# Shaping a minibinder against an Acinetobacter KOW domain-containing protein

The target is a KOW domain-containing protein from Acinetobacter, or one domain of it: MNAELEVNSFKAGDKIVSICGDYEGSLLEVEAVLSRKGQIIIFFEYDDTICDALSLHFRHARDAEIDAGKWIEVA

The starting minibinder has 91 residues: NDLIKKVYDFLKRNPNDKGGRAIRIPIIVILYAIGKSDPDLKELIEEIFEEFGIDPNKFKFKNFVGDFTKEEARKFILEFIDEFEKKKKLQ

Predicted complex (target, then binder):
Amino acid sequence: MNAELEVNSFKAGDKIVSICGDYEGSLLEVEAVLSRKGQIIIFFEYDDTICDALSLHFRHARDAEIDAGKWIEVA
Amino acid sequence: NDLIKKVYDFLKRNPNDKGGRAIRIPIIVILYAIGKSDPDLKELIEEIFEEFGIDPNKFKFKNFVGDFTKEEARKFILEFIDEFEKKKKLQ
């Protein structure tokens, strides 16, 4: 499989959550994605500020999380 | 500075509409990095931010900006502008 670099694949508009519980478990929306030195950096608004973070610390939000506006622990 | 002029012209051609944040954030990140490393350019970059309504206090870049050299920043911006304009033509 060479999904290579579809490290998936975050793009502007995507709804995401931290897999580490960062950002108080807020539902976030990707504003931009840049890659550098093999790292994918996402940019999103949190607390009225545009922040950057490593994409590997995030995943796409599920529908329930979009509806709730926050991360939901699922096991 | 040729880079700053190219950035200025690019921002003028690409107004901040609904999709414009995705276009502008890469430029803002790199200008922010240059301004931190070059005091002579910092004032010019702040004038650009003011003219285009970019509030640098709304940005907290910890992961992307911290190890950028001036040479890396220049290359990144020029490549980004070139790639964006190629994609725009393919739309």

The site lies mostly on the target's strands. It offers nonpolar side chains (A32, L34, I41, F43, I50, L54), acidic ones (E31, E45, D48, D52) and a basic pair (R36, K37). Every structure and binding effect described here is computed, not measured.

Each design is made from the parent, the best design so far. The first parent is the starting minibinder, which cannot be placed reliably on the target.

## 1. I25→D/F59→W

The binder bearing I25→D/F59→W is predicted to engage the target less tightly than the parent does. Helix 2 trades a nonpolar side chain for a charge, and a loop gains a larger ring. Neither design has a dependable pose, so contacts cannot explain the loss.

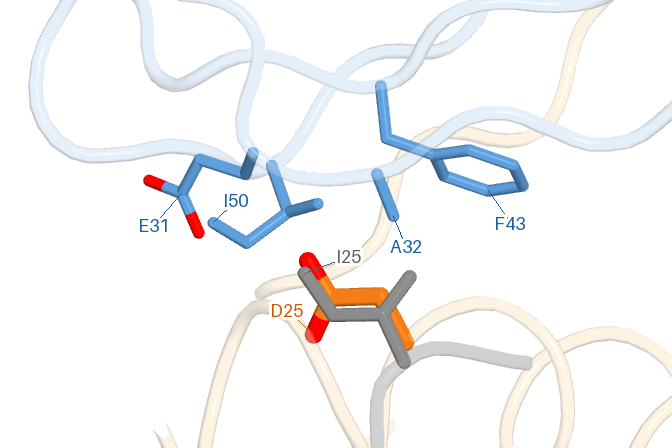
I25→D near target E31, A32, F43 and I50, with the old side chain gray, the new one orange and target residues blue. These views use one predicted model apiece and draw its polar contacts as dashes; the description keeps to bonds found in a majority of the models.

## 2. K58→M/F61→L/E72→Q

In the model, K58→M/F61→L/E72→Q leaves binding about as it is. Removing charges from the loop and helix 4, along with a loop ring, does not settle the binder on the target. The parent stays.

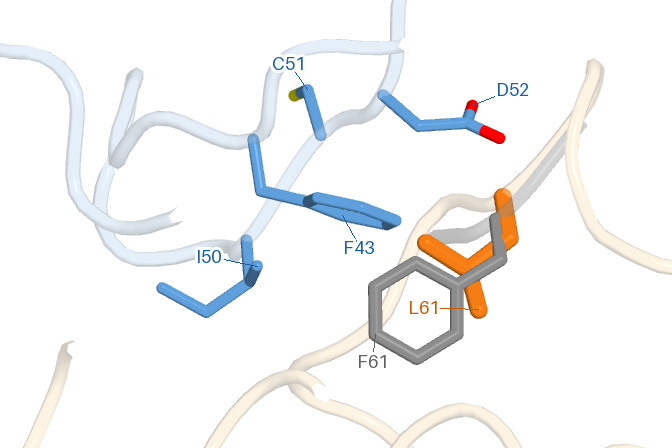
F61→L near target F43, I50, C51 and D52.

## 3. F59→M/F61→A/K62→R

Relative to the parent, F59→M/F61→A/K62→R is expected to be roughly neutral for binding. The loop loses two rings and keeps a positive charge at position 62. Placement remains uncertain, and the changes are dropped.

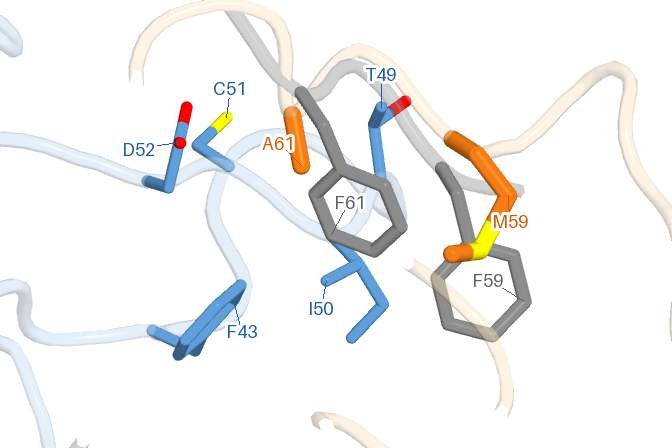
F59→M/F61→A near target F43, T49, I50 and D52.

## 4. P26→L/K62→S

On this prediction, P26→L/K62→S would make binding far stronger. A defined pose appears, with L26 in helix 2 resting against target A32 and F43, and S62 in the loop hydrogen-bonding to target D52.

Proline lacks the backbone NH that a helix uses for hydrogen bonding, so leucine may steady the helix while covering nonpolar target surface. Serine's hydroxyl suits a nearby carboxylate. Their contributions cannot be separated, and both pass into the new parent.

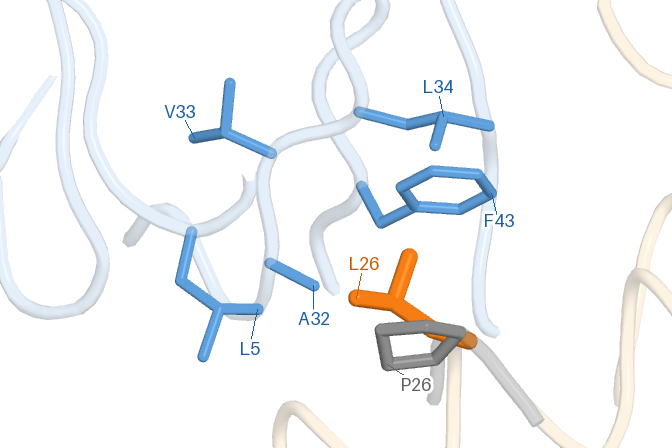
P26→L near target A32, V33, L34 and F43.

## 5. L26→I/F59→M

As modelled, L26→I/F59→M seems to hurt binding. Binder position 26 still meets target A32 but no longer reaches F43. In the loop, M59 only grazes target T49 and I50, whereas F59 lies against I50. Isoleucine branches closer to the backbone than leucine and methionine lacks a flat ring, so either may fit less well. The parent is retained.

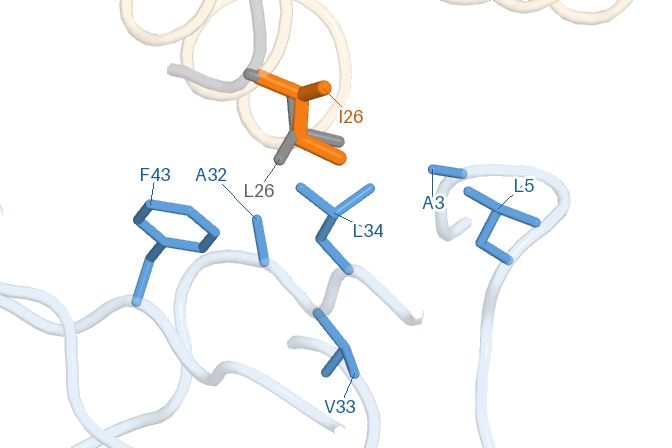
L26→I near target A32, L34 and F43.

## 6. L26→Y/E72→K

The binder bearing L26→Y/E72→K is predicted to engage the target far less tightly than the parent does, and its pose becomes uncertain. In the parent, E72 of helix 4 forms a salt bridge with target R36, which lysine would tend to repel. Tyrosine may also be too bulky for leucine's place by target A32 and F43.

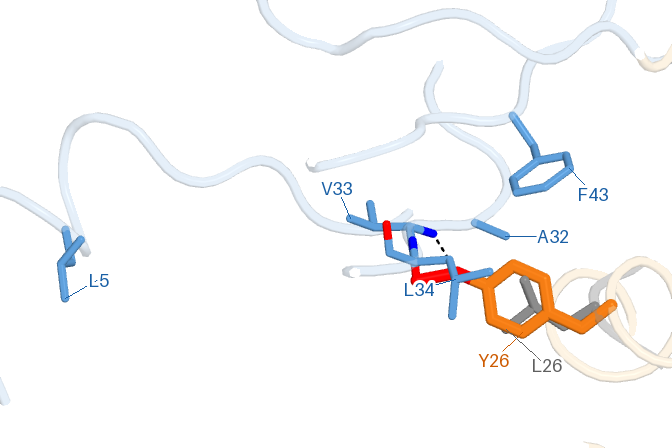
L26→Y near target A32, V33, L34 and F43.

## 7. I25→Y/D67→E/F80→R

Introducing I25→Y/D67→E/F80→R greatly weakens predicted binding, and no reliable pose remains. In the parent, I25 of helix 2 nestles among target E31, F43 and I50, loop residue D67 pairs with target R36 and K37, and F80 of helix 4 brushes target L34. Crowding by tyrosine, a longer acid and a charge beside leucine are all possible causes.

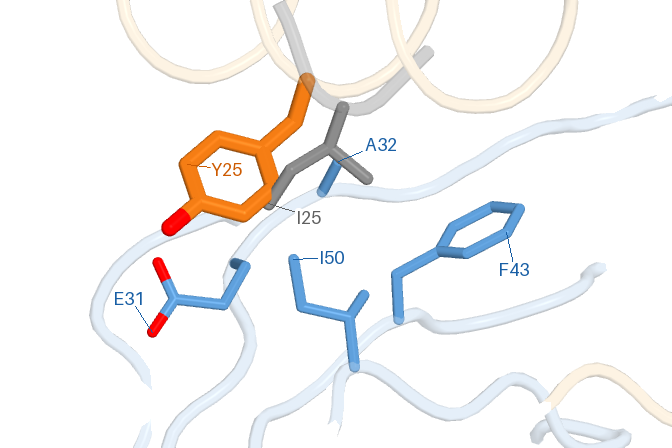
I25→Y near target E31, A32, F43 and I50.

## 8. D67→G/F68→M

D67→G/F68→M is expected to be highly detrimental to binding, and the binder again loses its defined placement. Glycine removes the carboxylate that pairs with target R36 and K37 and may loosen the loop. Methionine replaces a ring lying against target L34 and R36. Either loss could contribute, and design 4 remains the parent.

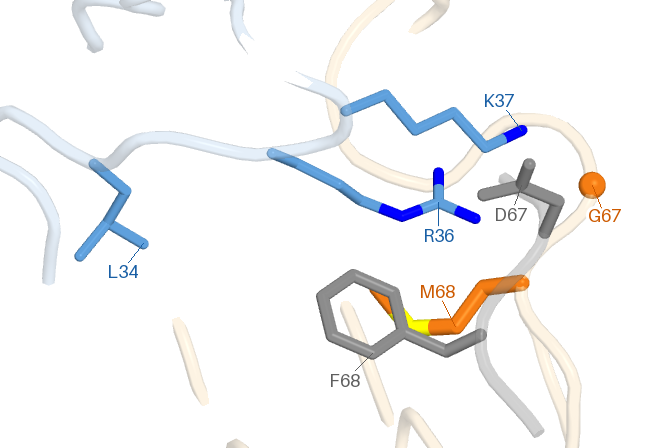
D67→G/F68→M near target L34, R36 and K37.

## 9. I30→L/K60→R/F64→D

On this prediction, I30→L/K60→R/F64→D would make little difference to binding. Position 30 in helix 2 makes no lasting contact either way, and loop position 60 keeps its backbone hydrogen bond to target I50. Loop residue F64 covers target I41, D52, A53 and L54, whereas D64 rests only on L54 and brings a like charge near D52. The contacts do not explain why this is tolerated, although binder F80 now meets target L34 more fully. The parent stays.

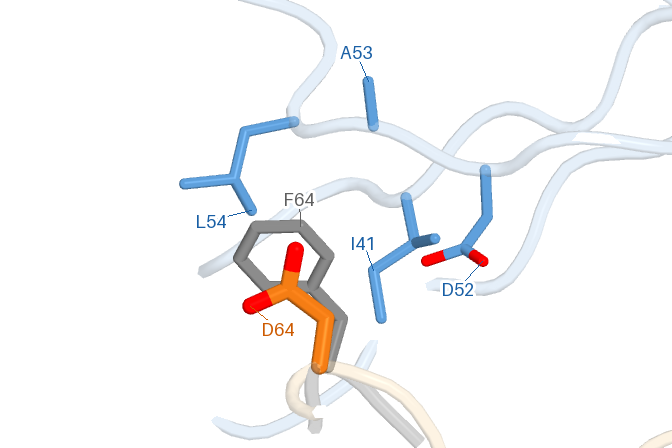
F64→D near target I41, D52, A53 and L54.

## 10. K60→R/V65→L/F68→I

In the calculation, K60→R/V65→L/F68→I seems to help binding. All three are loop positions. Where V65 only skims the target, the longer L65 sits against target L34 and R36. I68 keeps contact with target R36 but gives up L34, and R60 keeps the backbone bond to target I50 while losing T49 and C51. Leucine's reach is a plausible, though unisolated, source of the gain. This design becomes the parent.

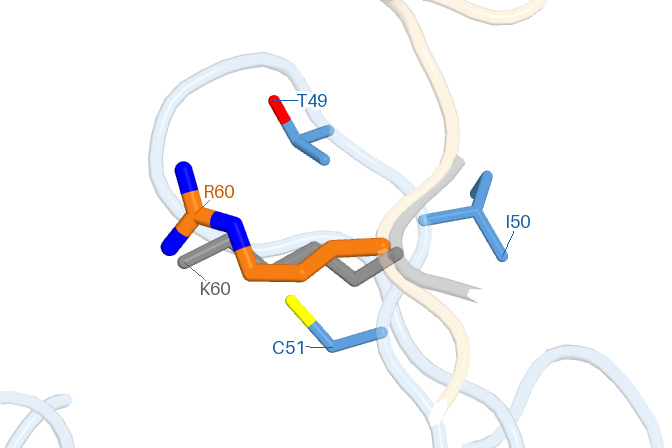
K60→R near target T49, I50 and C51.

## 11. N1→S/V29→A

The binder bearing N1→S/V29→A is predicted to engage the target more tightly than the parent does. Its first residue makes no persistent contact, and position 29 in helix 2 touches target F43 before and after. Binder L65 gains target I41 and binder F80 gains target L34, while the binder's K58 salt bridge to target D48 and I68 packing against target R36 lapse. Small, helix-favoring alanine may let the surfaces settle differently. Both changes are carried forward.

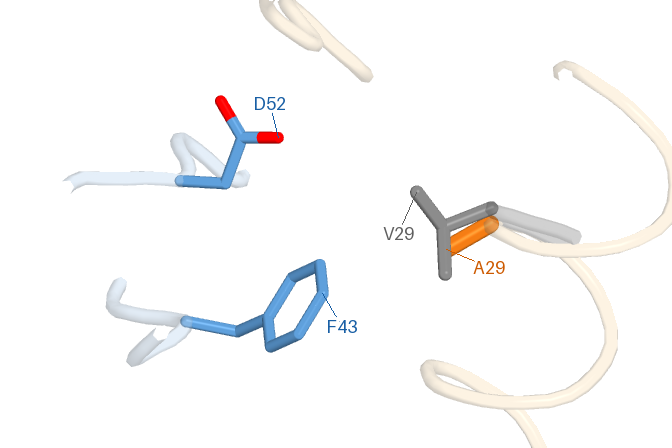
V29→A near target F43 and D52.

## 12. F52→L/F64→D/F76→L

Introducing F52→L/F64→D/F76→L leaves predicted binding essentially unchanged. Binder position 52, in helix 3, has no regular target partner. D64 again approaches the like charge of target D52, and L76 in helix 4 loses the ring's contacts with target L34 and R36. New salt bridges, from binder K18 and K58 to target E29 and D48 respectively, may compensate. The changes are not kept.

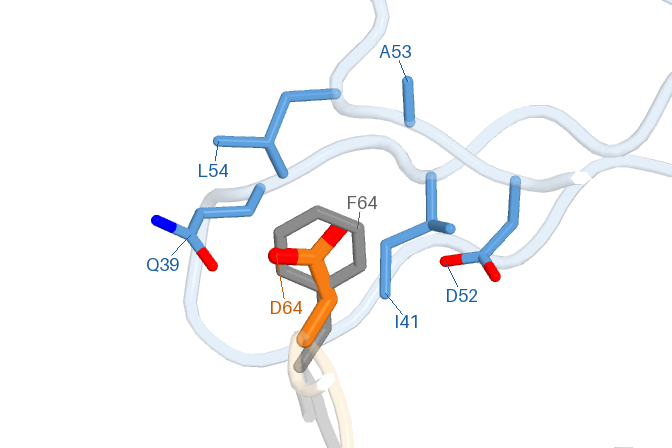
F64→D near target Q39, I41, D52 and L54.

## 13. I4→L/E83→S

I4→L/E83→S is expected to be about neutral for binding. These positions, in helices 1 and 4, make no sustained target contact before or after, which probably explains the result. The parent stays.

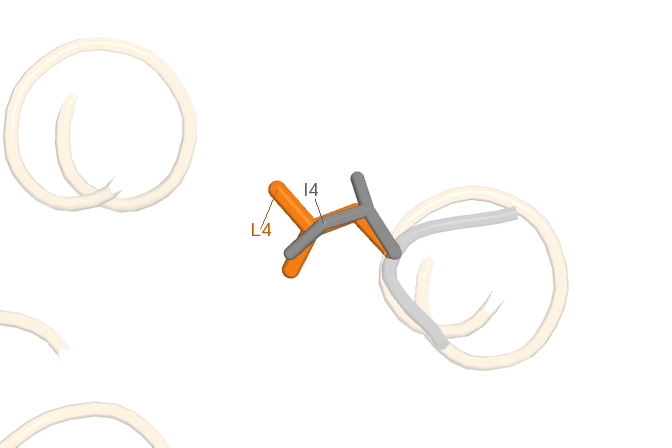
I4→L, with no target residue near enough to draw.

## 14. L26→E/A29→E

On this prediction, L26→E/A29→E would make binding far weaker. Binder E26 keeps target A32 but loses F43, against which binder E29 now lies. Loop contacts from F61 to target F43 and D52 also disappear. Carboxylates are costly to strip of water, and this nonpolar patch probably offers little in return. Both changes are discarded.

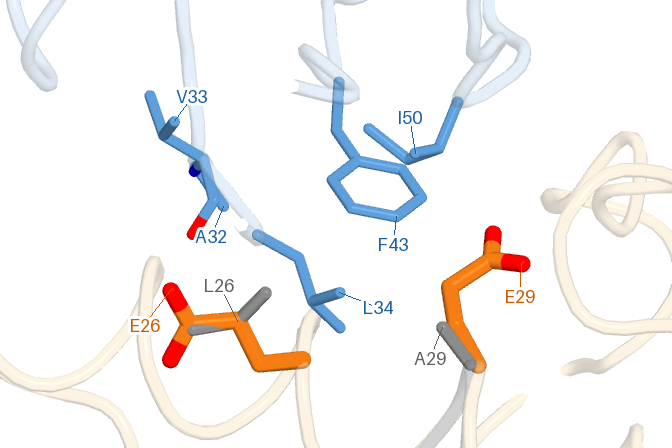
L26→E/A29→E near target A32, L34, F43 and I50.

## 15. R21→Y/F61→I/I68→Y

As modelled, R21→Y/F61→I/I68→Y seems to hurt binding severely, leaving no trustworthy pose. Tyrosine cannot replace the salt bridges from R21 in helix 2 to target E31 and E45. The loop also loses the F61 ring, which contacts target F43 and D52, and gains bulk at position 68 beside target R36. The blame cannot be apportioned.

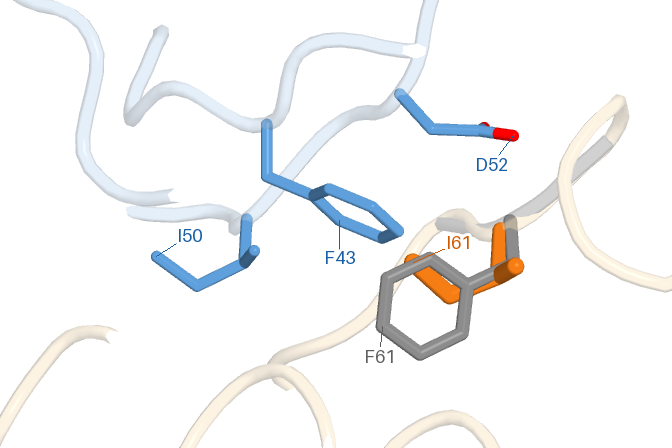
F61→I near target F43, I50 and D52.

## 16. R21→D/F61→N/S62→A

The binder bearing R21→D/F61→N/S62→A is predicted to engage the target less tightly than the parent does. Charge reversal at position 21 removes the salt bridges to target E31 and E45. The loop shifts along the target strand: N61 leaves target F43 and D52 for T49, A62 bonds through its backbone to target I50, and binder N63 and F64 take over hydrogen bonding to target D52. This arrangement apparently fails to repay the losses, and the parent stays.

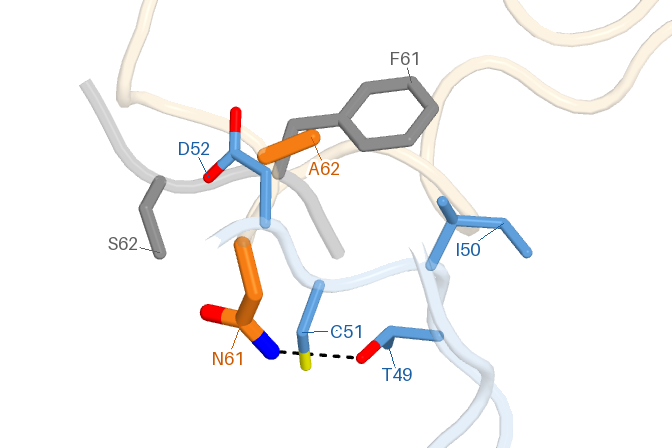
F61→N/S62→A near target T49, I50, C51 and D52, with the old binder laid onto the new pose.

## 17. L26→Y/R60→N

Introducing L26→Y/R60→N weakens computed binding. Y26 touches target A32, V33 and L34 and hydrogen-bonds to the V33 backbone, but lacks leucine's contact with F43. N60 preserves the backbone bond to target I50. Added contacts need not improve a design, and reaching target F43 may matter more, although position 60 could share the blame. Neither change is kept.

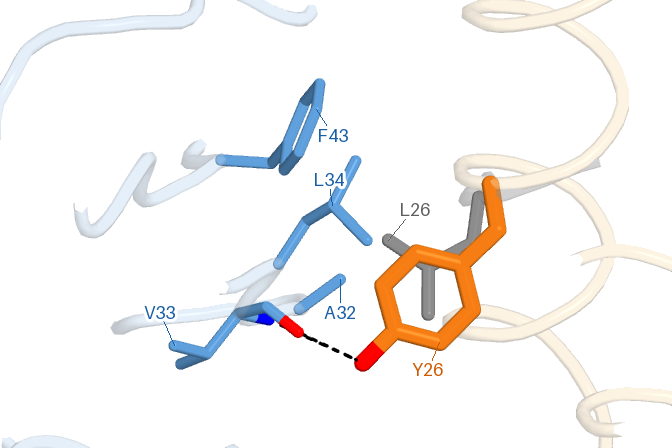
L26→Y beside target A32, V33, L34 and F43.

## 18. A22→Q/L65→Y/E72→G

Relative to the parent, A22→Q/L65→Y/E72→G is expected to be detrimental to binding. Q22 in helix 2 stays against target A32 and adds a hydrogen bond to the V33 backbone. Y65 gains target F43 and a hydrogen bond to D52 but leaves R36. G72 abandons the salt bridge to that same arginine and may destabilize helix 4. These losses plausibly outweigh the new bonds.

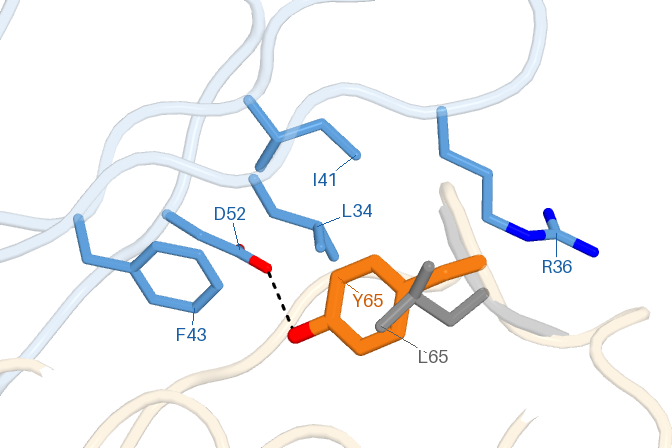
L65→Y near target L34, R36, I41, F43 and D52.

## The resulting design and its interface

Design 11 is the best overall, combining N1→S/P26→L/V29→A/K60→R/K62→S/V65→L/F68→I. Its interface is confidently modelled, and it is predicted to bind far better than the start.

Its sequence is: SDLIKKVYDFLKRNPNDKGGRAIRILIIAILYAIGKSDPDLKELIEEIFEEFGIDPNKFRFSNFLGDITKEEARKFILEFIDEFEKKKKLQ

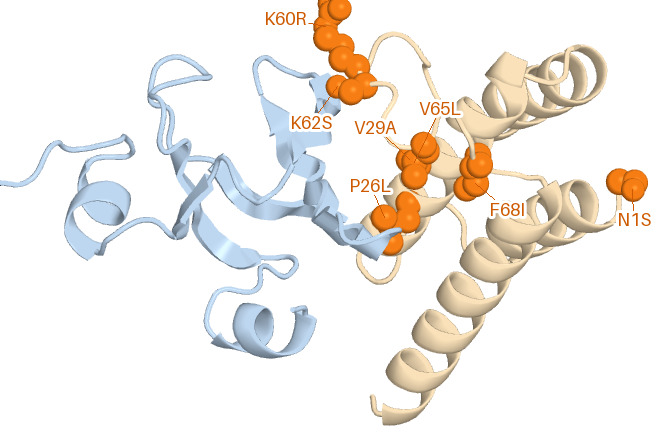
The final complex, with the target pale blue, the binder pale orange and side chains that differ from the start as orange spheres.

The predictions favor a nonpolar face on helix 2 over target A32, F43 and I50, with medium aliphatic side chains at binder positions 25 and 26 and small ones at 22 and 29. They also favor a loop that pairs its backbone with target I50 through positions 58 and 60, carries rings at 59 and 61, and offers a small hydrogen-bonding residue at 62 to target D52. Binder L65, F76 and F80 cover target L34. Complementary charges flank this core: binder R21 faces target E31 and E45, D67 faces target R36 and K37, and E72 faces target R36.

Binder positions 64 and 76 tolerate the substitutions tried despite touching the target. The predictions disfavor acids on the nonpolar helix face, proline or tyrosine at 26, and removal or reversal of the flanking charges. Because every design combines changes, each of these preferences remains an inference.